# Editing a nanobody against a bacterial regulatory protein

Target, a bacterial regulatory protein: MSTEGGDKLRSLVVEDEWAARNYLVELLDGSNLAQVTGAVASADEARELLLGDGRHAFDVVFLDVRLSGGRNEGLDIARALSALPQTPMLVLATAFNAHALEAYDLGVADYLLKPFTEQRVEQCLHRLRARRPKLEPSGPLRIAARRQKSLVFFDRDEVWAFEAAERLTRVHTAQGVFDVDLSLSAIEASFGRALARVHRNWLVNVAHIKEFERDSETRVWVGEGLMADGRGIHVPVARERAQQLRDMLLASAAGVRRRT

Starting nanobody, numbered sequentially along the chain: EVQLVESGGGLVQPGGSLRLSCAASGSISDKTPMAWYRQAPGKGRELVAGILRSFPPDYADSVKGRFTISRDNAKNTLYLQMNSLRPEDTAVYYCAFGRMRGYGDDSLDYWGQGTLVTVSS

This is the structural model for those sequences.
């Protein structure tokens, strides 16, 4: 990305009211921080763009919570996105503030109350740009972790997983387990979708998932090599995320056909 | 400043077709939202179809599958192809375009004077 437009956030707007959609498109394009490359009116169109490979064309999606008929179809799409790898940043737009806790739990990048102002949209875009490294494959961010009174540094490919334990976040590596000062949500924002949120308390490095097991409970083996031969850890996968994780893993591999 | 001139209205029988044109004068961007609205006697103005750049067009539910909005950027002209016309399509049709300044259809900057479409047997 070496052009002036290469730093702009490629944006999808999902809003069923034509005038409101065009207003948001004008605010985004007028900001010089975003470029609207898609604008759709329906949940069905949004699902087609966001739940398949087309989502990679976007850095951020501005998603109305209520679409056609007044139901919370936007939240349903947000929940489905939360289980997929390599998704755009999500900004929820709503006339109501009742969804803030669910938005936090889904890991949304911002939550905009309607009617928005130009100033509020610009503030949102600046926050999104600050989180941008998780969407850019240029130079990976390193992880700084604590080892007693010193810092240790890991490249992205050295990290197996992050775990939330009470008030602490831990990074799991071949070198051991270390404390990290960031929350899981902050780490997810910094490292993009190379990490999959498989459980409320776990982010796993997709490149280090070596086995997927579905027995009485679902879990993944994350590490270096297979469980029988290598070093690694078992990470639990939340029941509601297991199928989408399996589908995501198979979508990026050959040798076994996906089944619904 | 931009002026909009609609043409193509007239009297047509039910089931017939008309093609409305809206020619824009002055300087307009191909990124500017453009739309057709209509106002039937004694009723409020309603969106018929809208287009913004290459994004999917919007249509009112009552016209989906029958009307097609399109734009010729080289000619600065917006079209509305109206097929399978019904008596309830009788209205003055307005072309509108411009920057949205807020929430609501009345936020568009420029409006034409309208062209009458009458669908009567």
């Amino acid at each position: 990305m070496s052009t002036e437009g290469g730093d702009k956030l490629r944006s999808l707007v999902v809003e069923d009211e034509w005038a409101a959609r065009n207003y948001l498109v004008e605010l985004l394009d007028g900001s010089n921080l975003a470029q609207v490359t898609g604008a759709v009116a329906s949940a069905d169109e949004a699902r087609e763009l966001l739940l398949g490979d087309g989502r990679h064309a976007f850095d951020v999606v501005f998603l109305d919570v209520r679409l056609s008929g007044g139901r919370n179809e936007g939240l349903d799409i947000a929940r489905a996105l939360s289980a997929l790898p390599q998704t755009p940043m999500l900004v929820l737009a709503t006339a109501f503030n009742a969804h803030a806790l669910e938005a936090y739990d889904l890991g949304v990048a911002d939550y905009l109350l309607k009617p928005f102002t130009e100033q509020r949209v610009e503030q949102c875009l600046h926050r999104l740009r600050a989180r941008r490294p998780k969407l850019e494959p240029s130079g990976p961010l390193r992880i700084a972790a604590r080892r007693q009174k010193s810092l240790v540094f890991f490249d992205r490919d050295e990290v197996w997983a992050f775990e939330a334990a009470e008030r602490l976040t831990r990074v799991h590596t071949a070198q051991g387990v270390f404390d990290v000062d960031l929350s899981l949500s902050a780490i997810e924002a910094s490292f993009g979708r190379a990490l999959a949120r498989v459980h409320r308390n776990w982010l796993v490095n997709v490149a280090h998932i070596k086995e997927f097991e579905r027995d009485s409970e679902t879990r993944v083996w994350v590490g270096e090599g297979l469980m029988a031969d290598g070093r690694g850890i078992h990470v639990p996968v939340a029941r509601e995320r297991a199928q989408q994780l399996r589908d995501m893993l198979l979508a990026s591999a050959a040798g076994v056909r996906r089944r619904t | 400043e931009v002026q909009l001139v609609e043409s193509g209205g007239g009297l047509v029988q039910p089931g017939g077709s008309l093609r409305l044109s809206c020619a824009a004068s002055g300087s307009i961007s191909d990124k500017t939202p453009m739309a057709w609205y209509r106002q039937a006697p004694g009723k409020g103005r309603e969106l018929v179809a809208g287009i913004l750049r290459s994004f999917p067009p919007d249509y009112a539910d009552s016209v989906k599958g029958r009307f097609t909005i399109s734009r010729d950027n080289a000619k600065n002209t917006l079209y509305l192809q109206m097929n399978s016309l019904r008596p309830e399509d009788t209205a003055v049709y307005y072309c509108a375009f411009g920057r949205m300044r807020g929430y609501g259809d009345d936020s568009l900057d420029y409006w034409g004077q309208g062209t009458l479409v009458t669908v009567s047997s």

Every structure and binding outcome described here was computed rather than measured.

## Gly50Ile

Introducing Gly50Ile was predicted to lower binding sharply. The binder's Gly50, in CDR2, had only grazed the target's Trp18, and with isoleucine there, no reliable complex emerged. A branched side chain probably could not fit so close to the indole ring.

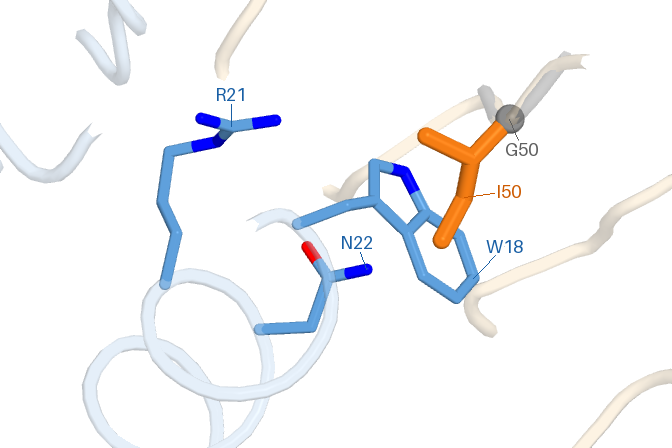
Gly50Ile laid onto the parent's pose near Trp18, Arg21 and Asn22, with the old side chain gray, the new one orange and target residues blue. In every panel, a dashed line is a polar contact in that particular model; the discussion ignores those that don't recur across predictions.

## Pro33Gly/Leu52Glu

Set against the parent, the Pro33Gly/Leu52Glu variant bound far more weakly in the model. The binder's Pro33 (CDR1) had rested on the target's Trp18 and Asn22, and its Leu52 (CDR2) on Asn22 and Val25. The variant had no dependable pose. Removing a ring and placing a charge beside valine could each have spoiled this packing.

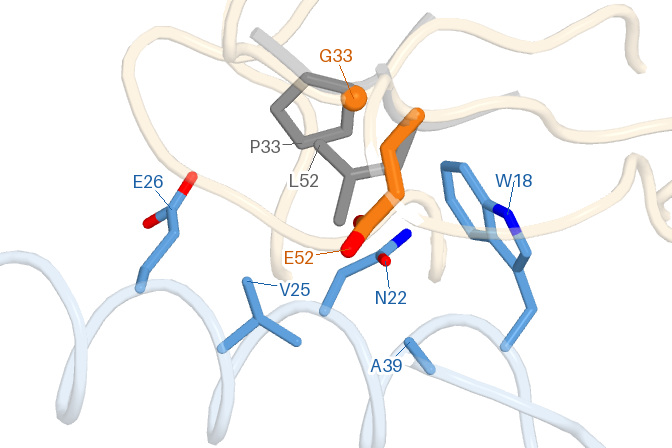
Pro33Gly/Leu52Glu laid onto the parent's pose, with the target's Trp18, Asn22, Val25 and Glu26.

## Tyr103Pro

For Tyr103Pro, predicted binding was higher. In CDR3, tyrosine had spread across the target's Ala20, Tyr23, Pro115 and Phe116, whereas proline met only Tyr23. The smaller footprint does not explain the gain, though proline may have stiffened the loop in a useful shape. This variant became the parent.

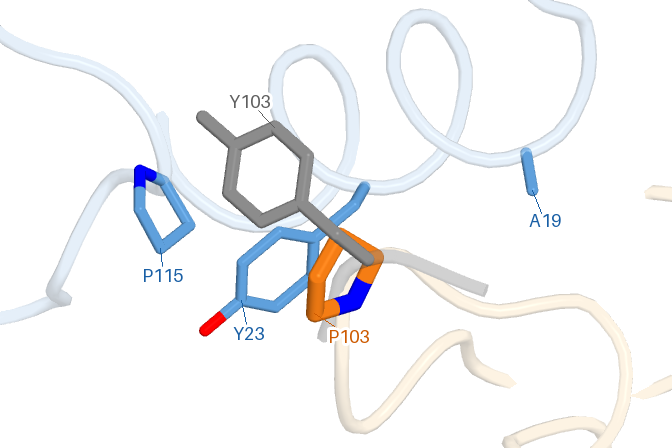
Tyr103Pro near the target's Ala19, Tyr23 and Pro115, with the old binder laid onto the new pose.

## Pro33Gln/Asp58His

With Pro33Gln/Asp58His included, the binder was expected to outbind the parent. Like proline, Gln33 lay against the target's Trp18, but it also hydrogen-bonded to Trp18 and Asn22. In CDR2, His58 preserved aspartate's contact with Trp18 and replaced its salt bridge to the target's Arg21 with a hydrogen bond. Either edit could have supplied the benefit, and both were carried forward.

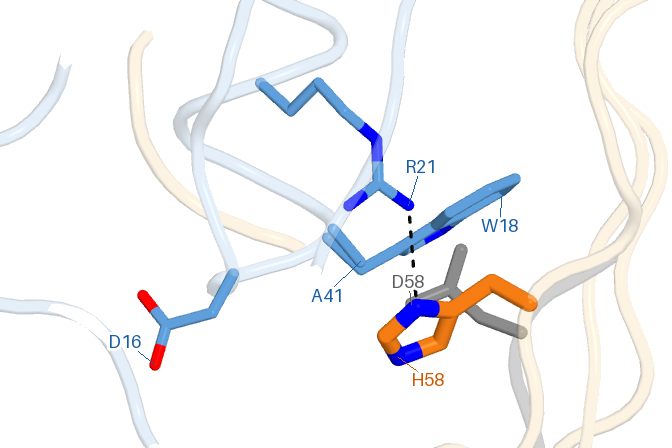
Asp58His beside the target's Asp16, Trp18, Arg21 and Ala41.

## Gly50Leu

By the model's reckoning, Gly50Leu made a much weaker binder than the parent. Leucine pressed against the target's Trp18, which glycine had hardly reached. The binder's Gln33 lost its hold on Trp18, and His58 its hydrogen bond to Arg21, despite new contacts from Gln33 to Asn22 and from the binder's Met100 to Trp18 and Glu26. Together with the isoleucine result, this suggested that glycine leaves room the tryptophan needs.

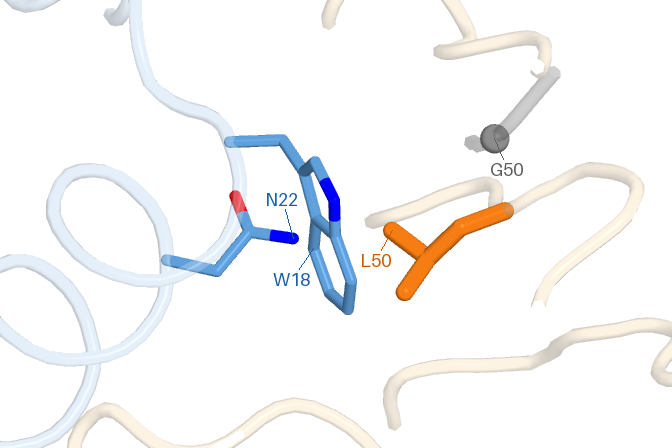
Gly50Leu beside the target's Trp18 and Asn22.

## Arg101His

Introducing Arg101His left predicted binding essentially intact. Both side chains at this CDR3 position only brushed the target's Tyr23, so arginine's charge and reach apparently mattered little. The parent kept Arg101.

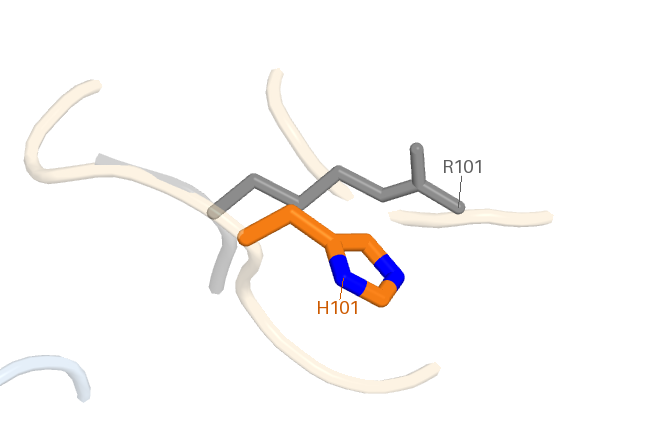
Arg101His, with no target residue close enough to be drawn.

## Gln33Ile

Compared with the parent, the Gln33Ile variant was modelled as binding more tightly. Isoleucine gave up glutamine's hydrogen bonds and packed against the target's Trp18 and Asn22. The binder's framework Tyr37 gained a hydrogen bond to Trp18, while its Leu52 left Asn22 and Val25. A nonpolar surface against the indole, with polar bonding supplied from elsewhere, seemed the better arrangement. Ile33 was carried forward.

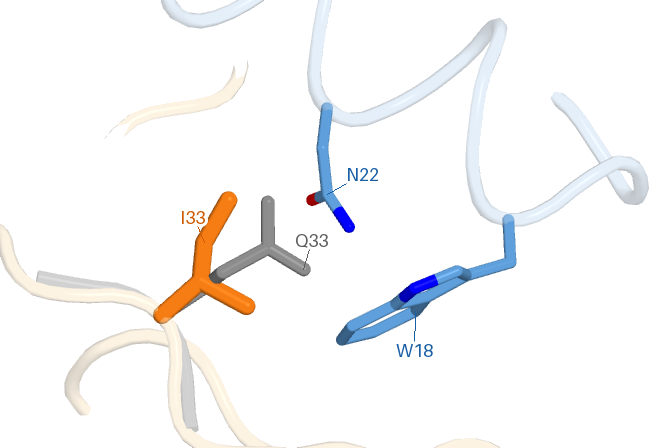
Gln33Ile beside the target's Trp18 and Asn22, with the old binder laid onto the new pose.

## Ile51Pro

For Ile51Pro, computed binding was far lower. The binder's Ile51, in CDR2, had scarcely met the target's Trp18, yet the variant yielded no trustworthy pose. Proline lacks a backbone NH and restricts the chain, so it may have distorted the strand that supports the loop.

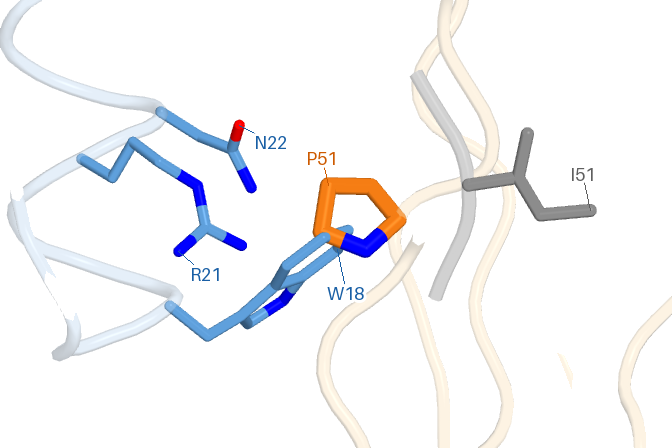
Ile51Pro laid onto the parent's pose near the target's Trp18, Arg21 and Asn22.

## Phe55Tyr/Met100Arg

Carrying Phe55Tyr/Met100Arg, the binder was predicted to fall far short of the parent. Phe55, in CDR2, had covered the target's Val36, Thr37, Gly38 and Ala39. Tyrosine covered only the last two and hydrogen-bonded to the Val36 backbone. In CDR3, Arg100 kept methionine's packing on the target's Ala19, Asn22 and Tyr23, adding a hydrogen bond to Asn22.

The binder's Leu52 regained its contacts, but its Tyr37 and His58 lost their hydrogen bonds to Trp18 and Arg21. The new polar groups may not have repaid the cost of shedding water, although the two edits could not be judged separately.

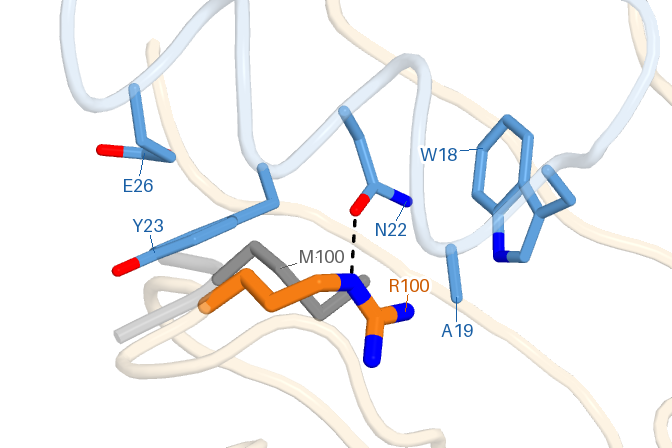
Met100Arg among the target's Trp18, Ala19, Asn22, Tyr23 and Glu26.

## Pro56Leu/Pro103Leu

The model rated Pro56Leu/Pro103Leu a much weaker binder than the parent. Pro56, in CDR2, had sat against the target's Val40 and Glu45, whereas leucine only skimmed Glu45. Leu103 extended beyond the target's Tyr23 to Ala20 and Pro115. The binder's Leu52 picked up Val25, but its Arg53 lost a hydrogen bond to the Val36 backbone. Either proline might have been holding its loop in shape.

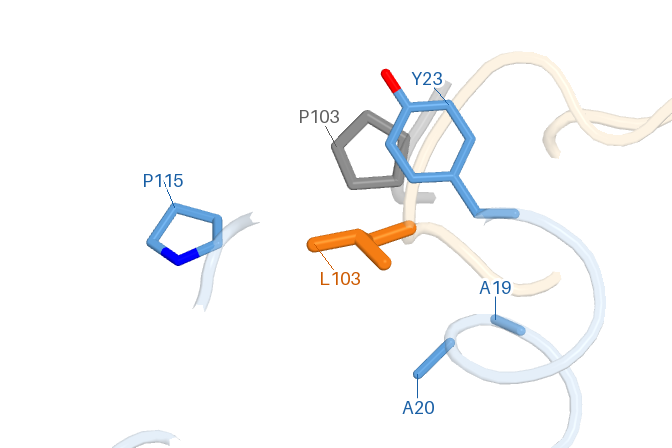
Pro103Leu near the target's Ala19, Ala20, Tyr23 and Pro115.

## Phe55Ile

Introducing Phe55Ile lowered predicted binding steeply. Of the target stretch from Val36 to Ala39 that phenylalanine had covered, isoleucine reached only Ala39. Again the binder's Arg53 lost its bond to Val36 as Leu52 gained Val25. This lone edit suggested that hydrophobicity was not enough, and that a broad, flat ring suits the shallow surface around Gly38.

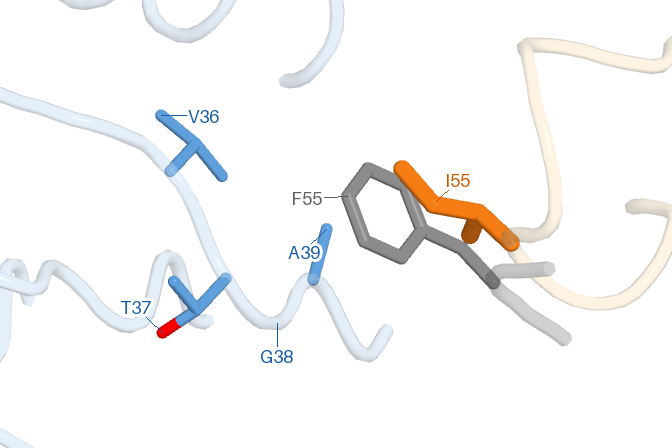
Phe55Ile against the target's Val36, Thr37, Gly38 and Ala39.

## Phe55Gly/Gly104Tyr

Next to the parent, the Phe55Gly/Gly104Tyr variant bound far more weakly in the prediction. Gly55 made no lasting contact with the target, and the binder's Arg53 lost its bond to Val36. In CDR3, Tyr104 merely grazed Ala19, as glycine had, along with the target's Pro115. The missing phenyl ring was a plausible cause, but Tyr104 may have contributed.

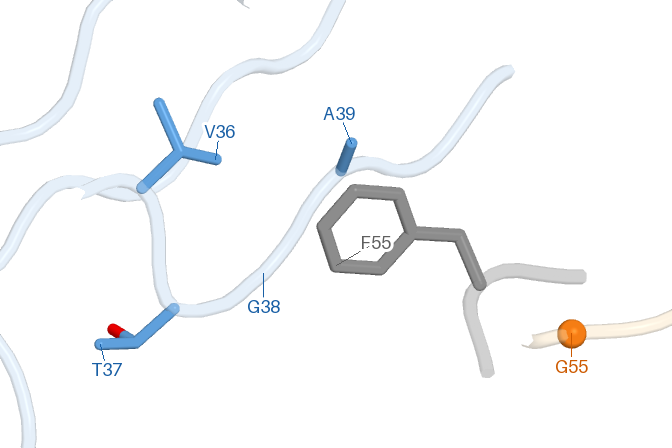
Phe55Gly opposite the target's Val36, Thr37, Gly38 and Ala39.

## Arg99His

For Arg99His, predicted binding held steady. In CDR3, arginine had leaned on the target's Glu26 and formed a salt bridge with it. Histidine kept the packing and offered a hydrogen bond, which apparently served about as well. The parent retained Arg99.

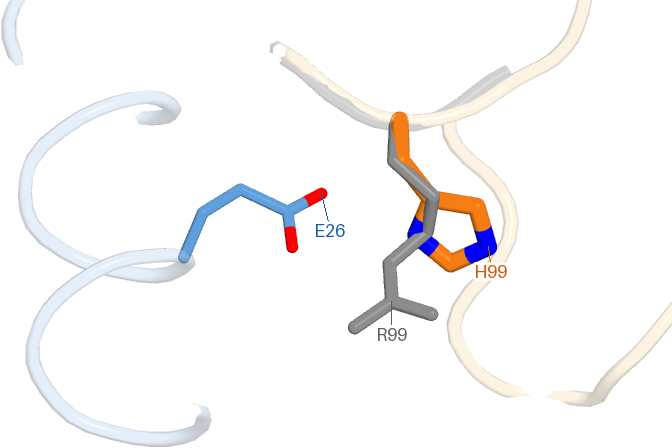
Arg99His beside the target's Glu26.

## Arg53Met/Phe55His

With Arg53Met/Phe55His in place, the binder was expected to underperform the parent by a wide margin. Arg53, in CDR2, had formed a salt bridge with the target's Asp29 and a hydrogen bond to the Val36 backbone. Methionine could make neither and found no stable contact. The smaller, more polar ring of His55 covered only Gly38 and Ala39. Both losses may have mattered.

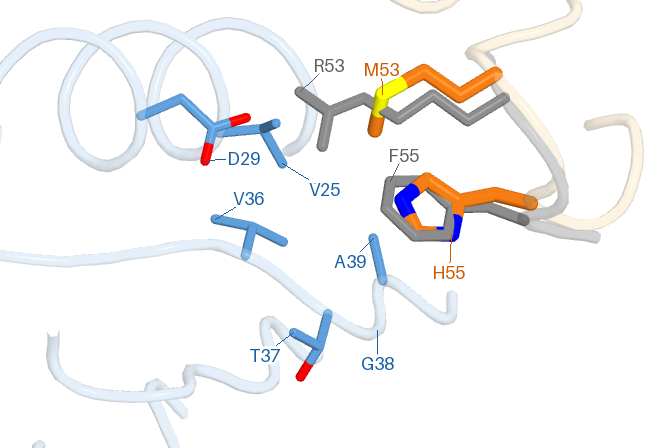
Arg53Met/Phe55His near the target's Val25, Asp29 and Val36 to Ala39.

## The final design and what the target wants

The best design carried Pro33Ile/Asp58His/Tyr103Pro. It was predicted to bind far better than the starting nanobody, with moderate confidence in the modelled interface.

Final sequence: EVQLVESGGGLVQPGGSLRLSCAASGSISDKTIMAWYRQAPGKGRELVAGILRSFPPHYADSVKGRFTISRDNAKNTLYLQMNSLRPEDTAVYYCAFGRMRGPGDDSLDYWGQGTLVTVSS

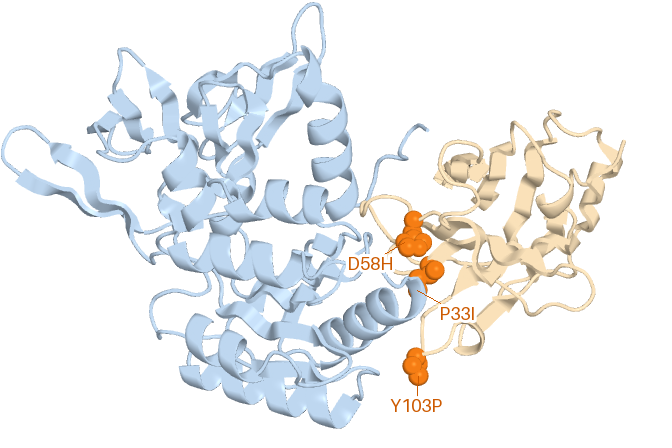
The final complex, with the target pale blue, the binder pale orange and side chains that differ from the start as orange spheres.

The predictions favor a close but uncrowded enclosure for the target's Trp18. The binder's Ile33, Leu47 and His58 packed around it, Tyr37 supplied a hydrogen bond, and Gly50 appeared to leave the necessary space. His58 also bonded to the target's Arg21, though its benefit was never isolated.

Along the target's Val36 to Ala39, they favor phenylalanine at binder position 55, since every variant replacing it fared much worse. Its neighbors were best left as Arg53, reaching Asp29 and Val36, and Pro56, against Val40 and Glu45, although both were changed only in paired edits.

In CDR3, they favor a compact proline at 103 against the target's Tyr23, with Met100 lying across Ala19, Asn22 and Tyr23. Either arginine or histidine served at 99 opposite Glu26, and at the peripheral position 101.

The predictions argue against bulk at binder position 50, proline at 51 and loss of the phenyl ring at 55. They also caution against adding contacts for their own sake, since extra hydrogen bonds or a wider footprint did not reliably improve modelled binding.